# Side-chain swaps in a minibinder against 3-oxoadipate CoA-transferase

The surface that the binder covered on the alpha subunit of 3-oxoadipate CoA-transferase from Pseudomonadota consisted mostly of loops, with some helical residues. It offered phenylalanine, leucine and methionine side chains for packing, backbone groups for hydrogen bonding, and several arginines.

Target sequence: MKQRKANSVAEAVTGIKNGDVVLIGGFGRGGVPENLIEAVCERKLRDLTIVSNNAGTGHTGIARLLEEGCVRKMMCSFPLAAESIVFQELFARDAVELEVVPQGTLAERIRAGGAGLGGFLTPTGVGTDIAAGKQVLTVAGRDYLLETALRADAALIKAHRVDAVGNLTYRMAARNFNPIMAMAADHVVVEAHEEVPIGGLDPECIITPGIYVDRYCICPKP

Starting sequence of the 88-residue minibinder: DLEFELYKEPQSVMEQFENEAVDVIDSFDEFDEELFEELDELFEEKVEEFLDNLDEDIINEIDGAKEIAKSMLDIWYKGLKSFLYSLR

Computed backbone of the complex, before any changes:
């Protein structure tokens, strides 16, 4: 009898392991699973590869993971934003690896990974430093980069509502990377604002079917 | 290195845009045409403000610095918009 519900955030993240590739949802400050990230920090893990939209800001969330020494590599779209101080300090002294992935490409690589695709062609990044080391293909007289699908060992997801079988809904900007990341990882951990009874979610409004969700915890909105 | 700074500064613009975009998106109930029109306007405003305030050292040292920065931002926004369309 396997139970998806964790009775604490700490219990929810026990399946994350050293060396994991971990997808972390979010878009700007929206839809970030801050409580799950904090609990992962408390695990004192090492050698994580973090895949996210940005490299964190301030000293919380992803920035705290970096600051605590948990992260070997960042894969993200905007690592050098001015407020990403922790990441940039670590990067300057070679304490963390970086792979920059343009945001639309990052999303599409994750979606492709969740769909079981091998990759896709995109004009994004042709003729820039992003193209370094990637295959360039000419199709119908135009150059494209070959981008490969991206899957991960785990995903940390922020949802709006969850039911006991793991079905998820999201609210507007918080939907962001969370749904595609939930499909692209082997172990999916969710923090949700609210739990509802089975049958309490409109089946036509469920964005993430419960089959994708391994663990969830309830973190009411502050 | 001024070339590095030119690549770095547009990332701050995108991060700032995204944080403000969260508020715009959350004021809507759907990812509809009006929402995307407002996102376009917000983006254009952020780009214009950025280009008007681009460091003179970068402008003086790098030919076409504003055009390079704008091109990077436009490419990134096009990718972001495509992603947001997929959420409809």
């Amino acid at each position: 009898m396997k139970q998806r519900k964790a009775n604490s955030v700490a219990e929810a993240v026990t399946g994350i392991k050293n060396g994991d590739v971990v997808l972390i949802g979010g878009f700007g400050r929206g839809g970030v699973p801050e409580n799950l990230i904090e609990a992962v920090c408390e695990r004192k893990l090492r050698d994580l590869t973090i895949v996210s939209n940005n490299a964190g800001t301030g000293h919380t969330g992803i920035a705290r993971l970096l600051e605590e020494g948990c992260v070997r590599k960042m894969m993200c779209s905007f690592p050098l934003a001015a407020e990403s101080i922790v990441f940039q300090e670590l990067f300057a002294r070679d304490a963390v690896e970086l792979e920059v992935v343009p945001q639309g490409t990052l999303a599409e690589r994750i979606r492709a990974g969740g769909a079981g695709l091998g990759g896709f062609l995109t004009p994004t990044g042709v003729g820039t430093d992003i193209a370094a080391g990637k295959q360039v293909l000419t199709v119908a007289g135009r150059d494209y980069l070959l981008e490969t699908a991206l899957r991960a060992d785990a995903a940390l997801i922020k949802a709006h509502r969850v039911d006991a079988v793991g079905n998820l809904t999201y609210r507007m900007a918080a939907r962001n990377f969370n749904p595609i990341m939930a499909m692209a990882a082997d172990h999916v951990v969710v923090e949700a604002h609210e739990e509802v009874p089975i049958g309490g979610l409109d089946p036509e409004c469920i964005i993430t079917p419960g089959i994708y969700v391994d663990r969830y915890c309830i973190c009411p909105k502050p | 290195d001024l070339e590095f700074e030119l690549y770095k500064e547009p990332q701050s613009v995108m991060e700032q845009f995204e944080n403000e975009a969260v508020d715009v998106i959350d004021s809507f109930d759907e990812f509809d045409e009006e929402l995307f029109e407002e996102l376009d306007e917000l983006f254009e405003e952020k780009v214009e403000e950025f280009l008007d305030n681009l460091d003179e050292d970068i402008i003086n040292e790098i030919d076409g610095a504003k055009e390079i920065a704008k091109s990077m931002l436009d490419i990134w926004y096009k990718g972001l918009k495509s992603f947001l369309y997929s959420l409809r």

The binder met this surface with helix 1, the loop after it, and helix 4. All structures and outcomes here were computed, with no affinity measurements behind them. Each variant was compared with the parent sequence, meaning the best design up to that point. Residues belong to the binder unless marked as the target's.

1. The first variant combined E18L, V22F and D23Y in helix 1. Glu18 had packed against target Phe27 and hydrogen-bonded to target Asn53, Gln103 and the Gly28 backbone. Val22 had rested against target Phe27, Gly30 and Ala173, while Asp23 grazed target Arg29. The variant's predicted engagement with the target faded sharply. No reliable placement emerged, so its contacts were unknown. Leucine cannot make glutamate's hydrogen bonds, and phenylalanine may have overfilled the valine's space.

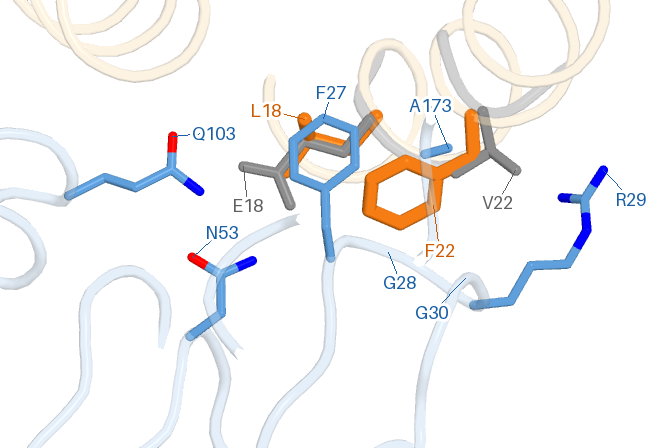
E18L and V22F overlaid on the parent complex, with old side chains gray, new ones orange, and target residues, including Phe27, Asn53 and Gln103, blue. Here and below, any dashes link polar atoms that lie close in one sampled model; some don't hold up in repeat predictions, and the text doesn't count them.

2. Q11N shortened a helix 1 residue that had lain against target Phe78 and Leu80, bonding to the latter's backbone. G79D replaced a helix 4 glycine that had scarcely reached target Gly104. Compared with the parent sequence, the pair produced tighter predicted binding and was carried forward. Asn11 kept the old contacts and added target Ala81, while Asp79 hydrogen-bonded to the target's Gly104 backbone. Either addition could have contributed.

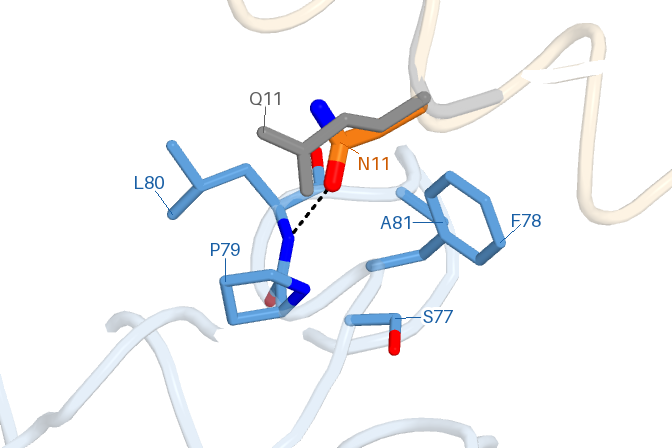
Q11N beside target Phe78, Leu80 and Ala81.

3. E15M, W76F and L87Y came together. Glu15 in helix 1 had hydrogen-bonded to target Asn54 and touched target Ala81. In helix 4, Trp76 had met target Phe78, and the Leu87 backbone had bonded to target Arg175. With these swaps, the binder was predicted to grip more tightly, and it became the parent sequence. Met15 packed against target Asn54, Thr57 and Ala81, Phe76 stayed on target Phe78, and Tyr87 lay along target Arg175 and Asn176, bonding to the latter's backbone. Gln16 gained a hydrogen bond to target Glu83, while Tyr7 left target Leu80. Broader packing plausibly helped, though no swap was isolated.

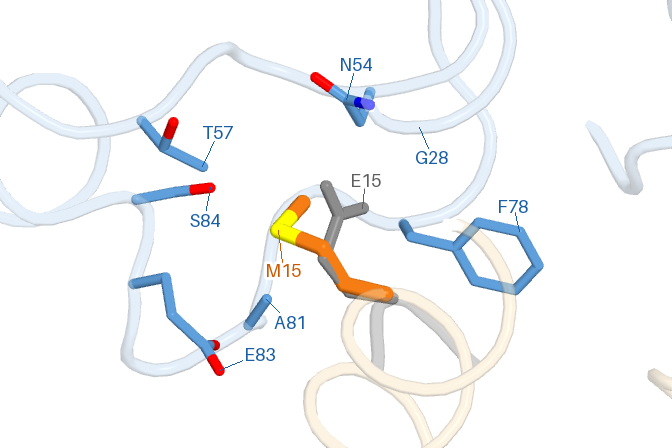
E15M beside target Asn54, Thr57 and Ala81.

4. P10N in helix 1 accompanied E34D and F50Y in helix 2, all at positions without lasting target contact. For this binder, the swaps greatly hindered predicted binding. The variant could not be placed with confidence, and the contacts did not explain why. A change in the binder's own fold was one possibility.

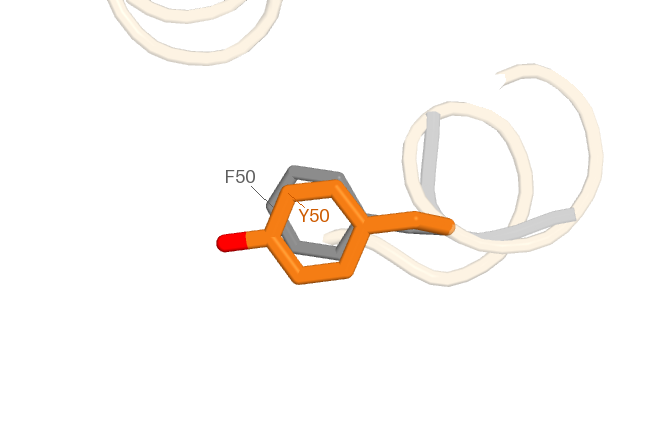
F50Y overlaid on the parent complex, with no target residue close enough to draw.

5. D29H, D79T and Y87V altered the loop and helix 4. Asp29 had formed a salt bridge with target Arg171, Asp79 had bonded to the target backbone at Gln103 and Gly104, and Tyr87 had covered target Arg175 and Asn176. With all three swaps, the complex was expected to be much less stable. His29 only brushed target Met172, Thr79 touched target Gln103 without the hydrogen bonds, and Val87 hardly reached its target neighbors. The losses of charge pairing, hydrogen bonding and packing may have added up.

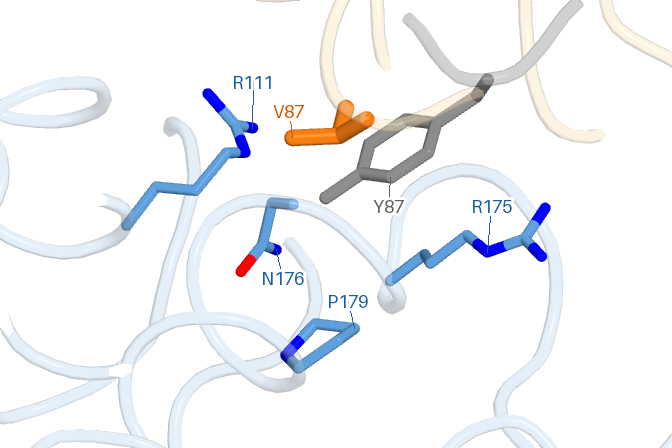
Y87V beside target Arg111, Arg175 and Asn176.

6. L35P replaced a helix 2 leucine that had grazed target Met172, and F76A removed the ring resting on target Phe78. Against the target, they made for a far worse binder in the prediction. Neither new residue held a contact, and Phe31 lost target Met172, although the Tyr87 backbone gained a bond to target Arg175. Alanine was probably too short to replace the ring, and proline may have distorted helix 2 and the adjoining loop.

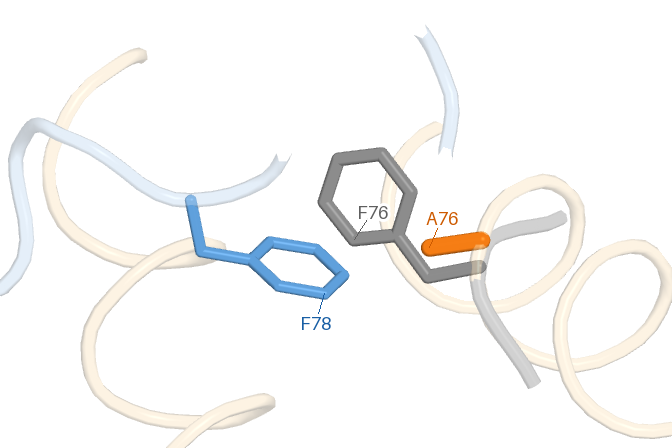
F76A beside target Phe78.

7. M14Y and V22Q changed two nonpolar residues in helix 1. Met14 had leaned on target Phe78, and Val22 on target Phe27, Gly30 and Ala173. The variant's computed engagement fell steeply, and no dependable arrangement of the complex was found. Glutamine may have been too long and polar for the valine's niche, or tyrosine too rigid to substitute for methionine.

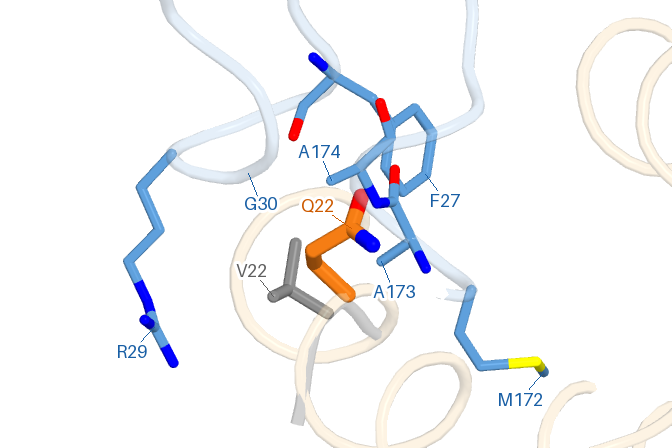
V22Q overlaid on the parent complex near target Phe27, Gly30 and Ala173.

8. D26V and D29W removed two carboxylates where helix 1 ran into the loop. Asp26 had hydrogen-bonded to the target's Ala173 backbone, and Asp29 had paired with target Arg171. Relative to the parent sequence, the swaps produced much looser modelled binding. The new contacts could not be established, but neither replacement could reproduce a carboxylate's interactions, which may have anchored this end of the helix.

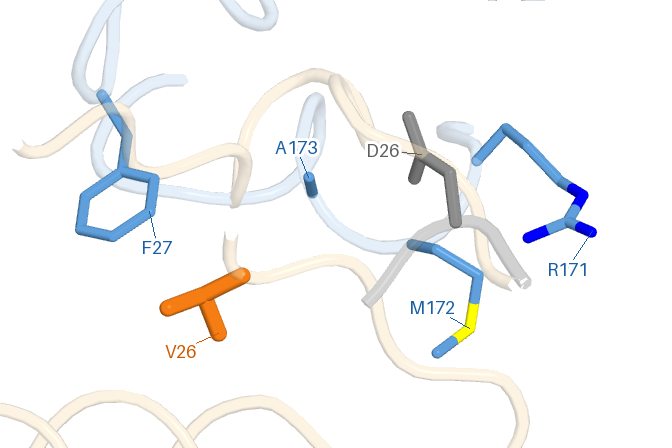
D26V overlaid on the parent complex near target Arg171, Met172 and Ala173.

9. E18K reversed the charge of the residue bonded to target Gly28, Asn53 and Gln103, while A21Q enlarged a helix 1 neighbor that had touched target Phe27. Once both were made, the binder was predicted to grip far more loosely, with no well-defined position on the target. Lysine's charged amino group cannot accept hydrogen bonds, so the glutamate's network probably broke. Gln21 may also have crowded the target's ring.

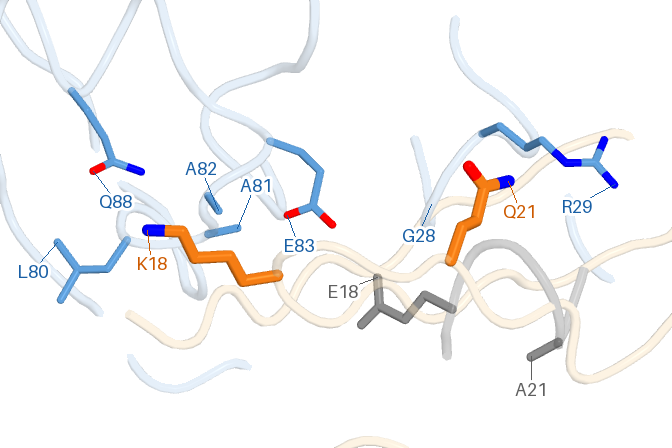
E18K and A21Q overlaid on the parent complex, with target residues including Gly28, Arg29 and Leu80.

10. K8M changed a helix 1 lysine lying against target Leu80, and E18P replaced the glutamate bonded to target Gly28, Asn53 and Gln103. The pair severely hindered computed binding and left the binder's placement uncertain. Proline lacks both the carboxylate and the backbone hydrogen needed within a helix, making it the likelier cause, although K8M was not tested separately.

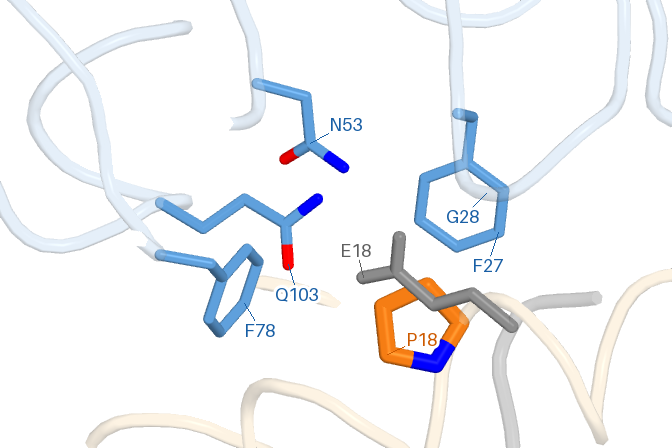
E18P beside target Phe27, Gly28, Asn53 and Gln103.

11. V22W enlarged the valine seated against target Phe27, Gly30 and Ala173, while F31V shrank a loop residue resting on target Met172. With these swaps, the complex was predicted to be far less stable, and no trustworthy geometry emerged. Phenylalanine, glutamine and tryptophan all exceed valine in size, so limited room at position 22 would fit all three results. Each, however, came with other swaps.

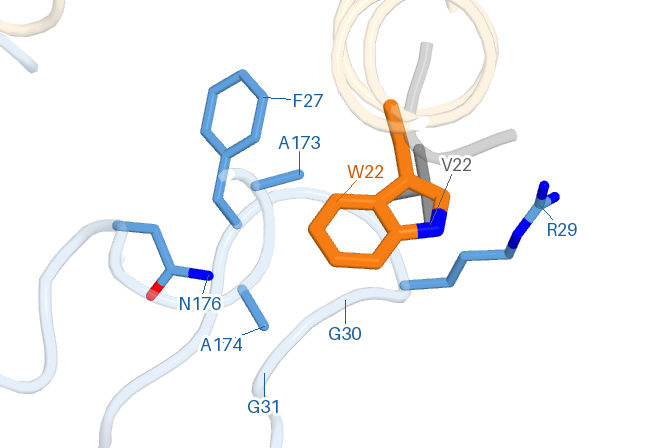
V22W beside target Phe27, Gly30 and Ala173.

12. F31H and F83S replaced two phenylalanines. Phe31 had touched target Met172, and Phe83 in helix 4 had nestled among target Ala107, Asn176, Phe177 and Ile180. The swaps made for a much poorer predicted binder. His31 kept its contact, but Ser83 only skimmed the target. Ile25 and Leu84 reached target Phe27 as Ala21 left it, Ser86 bonded to target Arg111, and Tyr87 lost its bond to target Asn176. Vacating the largely hydrophobic site around position 83 seemed the likeliest cost.

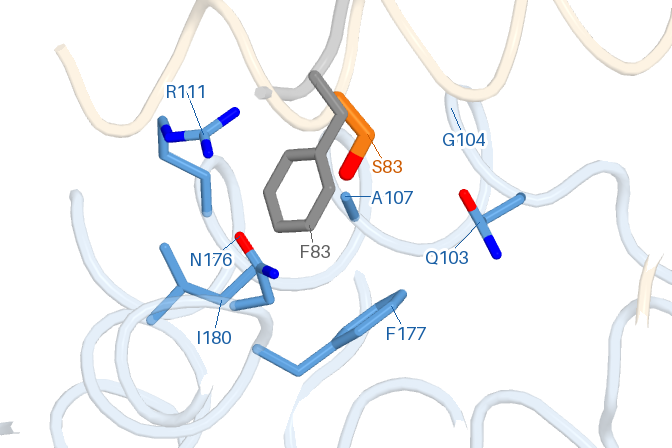
F83S beside target Ala107, Asn176, Phe177 and Ile180.

13. N11Q and Y87L restored two starting residues. Asn11 had contacted target Phe78, Leu80 and Ala81, and Tyr87 target Arg175 and Asn176. Predicted engagement remained about steady, and the parent sequence was retained. Gln11 matched the asparagine's contacts, while Leu87 bonded through its backbone to target Arg175. Unless the two reversals offset each other, the earlier gains probably owed more to the other swaps in variants 2 and 3.

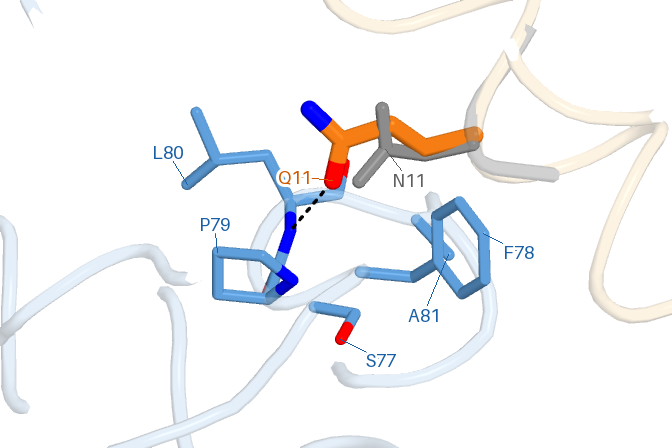
N11Q beside target Phe78, Leu80 and Ala81.

14. E34D shortened a helix 2 residue with no lasting target contact, and L80F replaced a helix 4 leucine lying against target Phe27 and Gln103. Together they produced tighter predicted binding, and both entered the parent sequence. Asp34 stayed off the target, while Phe80 and now Leu84 packed against target Phe27, and Asp79 against target Gly104. Glu18 and Ala21 lost their packing with target Phe27, as did Lys8 with target Leu80. Contact between aromatic rings was a plausible benefit, though L80F was not tested alone.

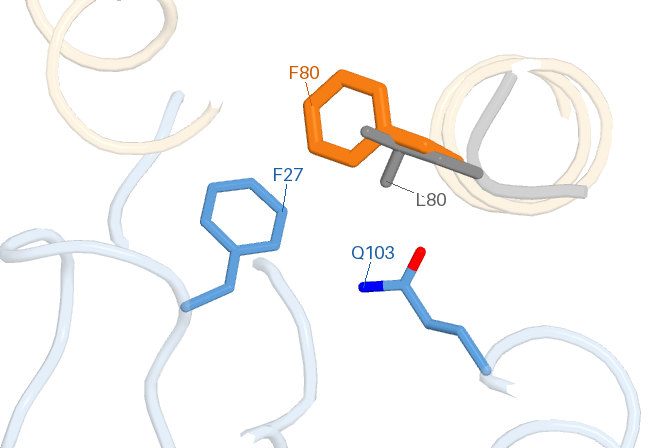
L80F beside target Phe27 and Gln103.

15. Y7E, Q16K and E20D all lay in helix 1. Of the old residues, only Gln16 had held a contact, a hydrogen bond to target Glu83. The swaps were roughly neutral for predicted binding and were not kept. Lys16 formed a salt bridge with target Glu83, and Lys8 regained target Leu80. The bridge may have added little because water competes well for exposed charges.

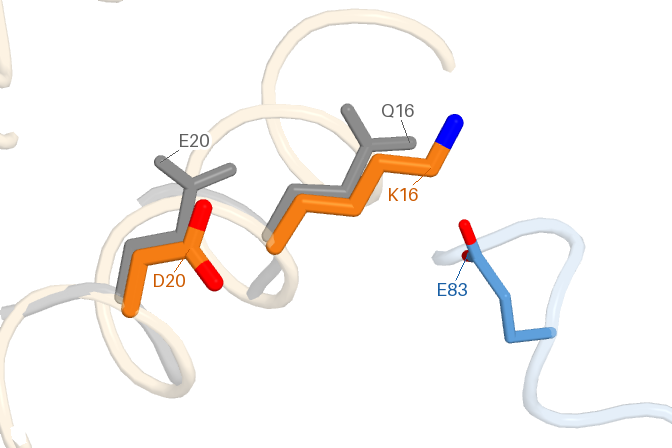
Q16K and E20D with target Glu83.

16. E30Y changed a loop residue that had brushed target Met172, and Y87W enlarged the ring lying on target Arg175 and Asn176. With both swaps, the complex was expected to be less stable. Tyr30 made no lasting contact. Trp87 reached target Phe27 and Ala173 and bonded through its backbone to target Arg175, but lost the bond to target Asn176. Although Glu18, Ala21 and Asp79 recovered earlier contacts, Asp79, Phe83 and Leu84 lost packing with target Gly104, Ile180 and Phe27, respectively. The larger ring may have shifted helix 4.

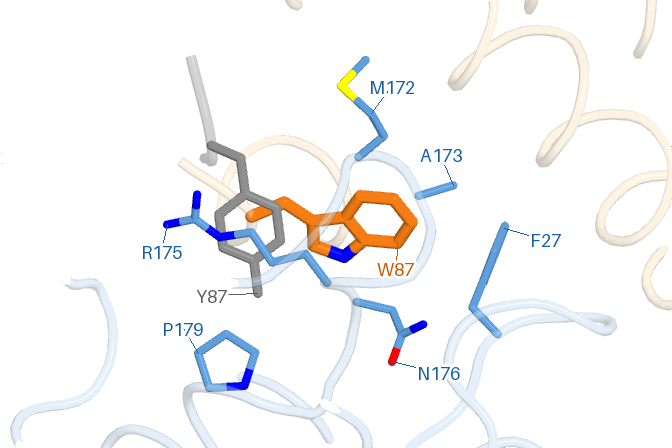
Y87W beside target Phe27, Ala173, Arg175 and Asn176.

17. S12M replaced a helix 1 serine that had touched target Ala81 and hydrogen-bonded to target Glu83 and the Ala82 backbone. F83Q replaced the ring among target Ala107, Asn176, Phe177 and Ile180. They made for a far worse modelled binder. Met12 packed without hydrogen bonds, and Gln83 made only glancing contacts. Lys8 and Met15 gained packing, but Asn11 lost target Ala81 and Gln16 lost target Glu83. As with serine, a polar residue seemed ill suited to position 83, though the changes around position 12 could also have mattered.

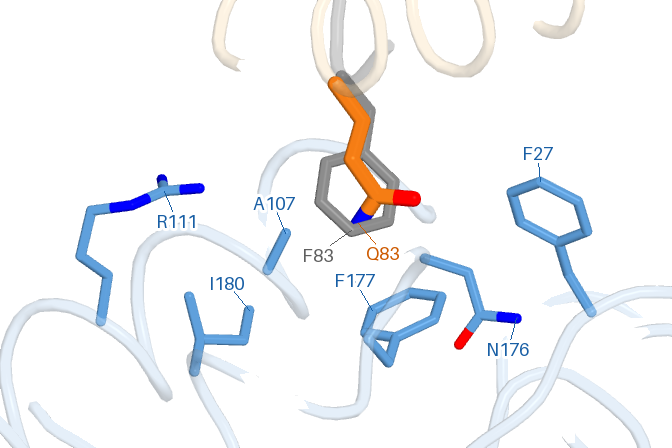
F83Q beside target Ala107, Asn176, Phe177 and Ile180.

18. P10N and E20D in helix 1 joined E30S in the loop. Pro10 and Glu20 had held no lasting contact, and Glu30 had only grazed target Met172. In the prediction, the variant was a much weaker binder, with no reliable placement. The contacts offered no explanation. P10N had also appeared in variant 4, whereas E20D and E34D had been tolerated elsewhere, hinting that Pro10 helped shape the binder.

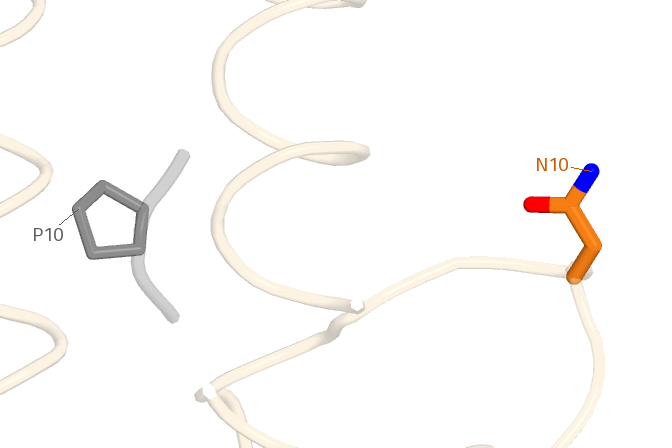
P10N overlaid on the parent complex, with no target residue close enough to draw.

The best design overall was variant 14, which carried Q11N, E15M, E34D, W76F, G79D, L80F and L87Y. It was predicted to bind far better than the starting sequence, through a confidently modelled interface.

Final sequence: DLEFELYKEPNSVMMQFENEAVDVIDSFDEFDEDLFEELDELFEEKVEEFLDNLDEDIINEIDGAKEIAKSMLDIFYKDFKSFLYSYR

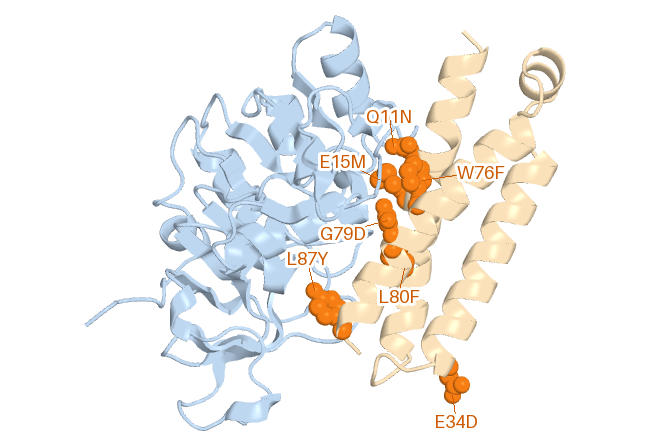
The whole final complex, with the target pale blue, the binder pale orange, and side chains that differ from the start as orange spheres.

The predictions favor aromatic packing from helix 4: Phe76 on target Phe78, Phe80 with Leu84 on target Phe27, and Phe83 among target Ala107, Phe177 and Ile180. Aspartate at 79 suits the target backbone at Gly104. Position 87 accepts tyrosine or leucine, whereas valine and tryptophan appeared only in poorer variants.

Along helix 1, they favor an amide at 11, a small hydrogen-bonding residue at 12, methionines at 14 and 15, glutamate at 18 for target Gly28, Asn53 and Gln103, and a compact valine at 22. Aspartates at 26 and 29 and a ring at 31 complement the target loop from Arg171 to Ala173.

Because the swaps came in groups, these preferences remain inferences. Within that limit, the predictions argue against enlarging position 22, removing the carboxylates at 18, 26 and 29, stripping the rings from 76 or 83, introducing proline into a helix, or assuming that a residue such as Pro10 is free to change because it lies off the interface.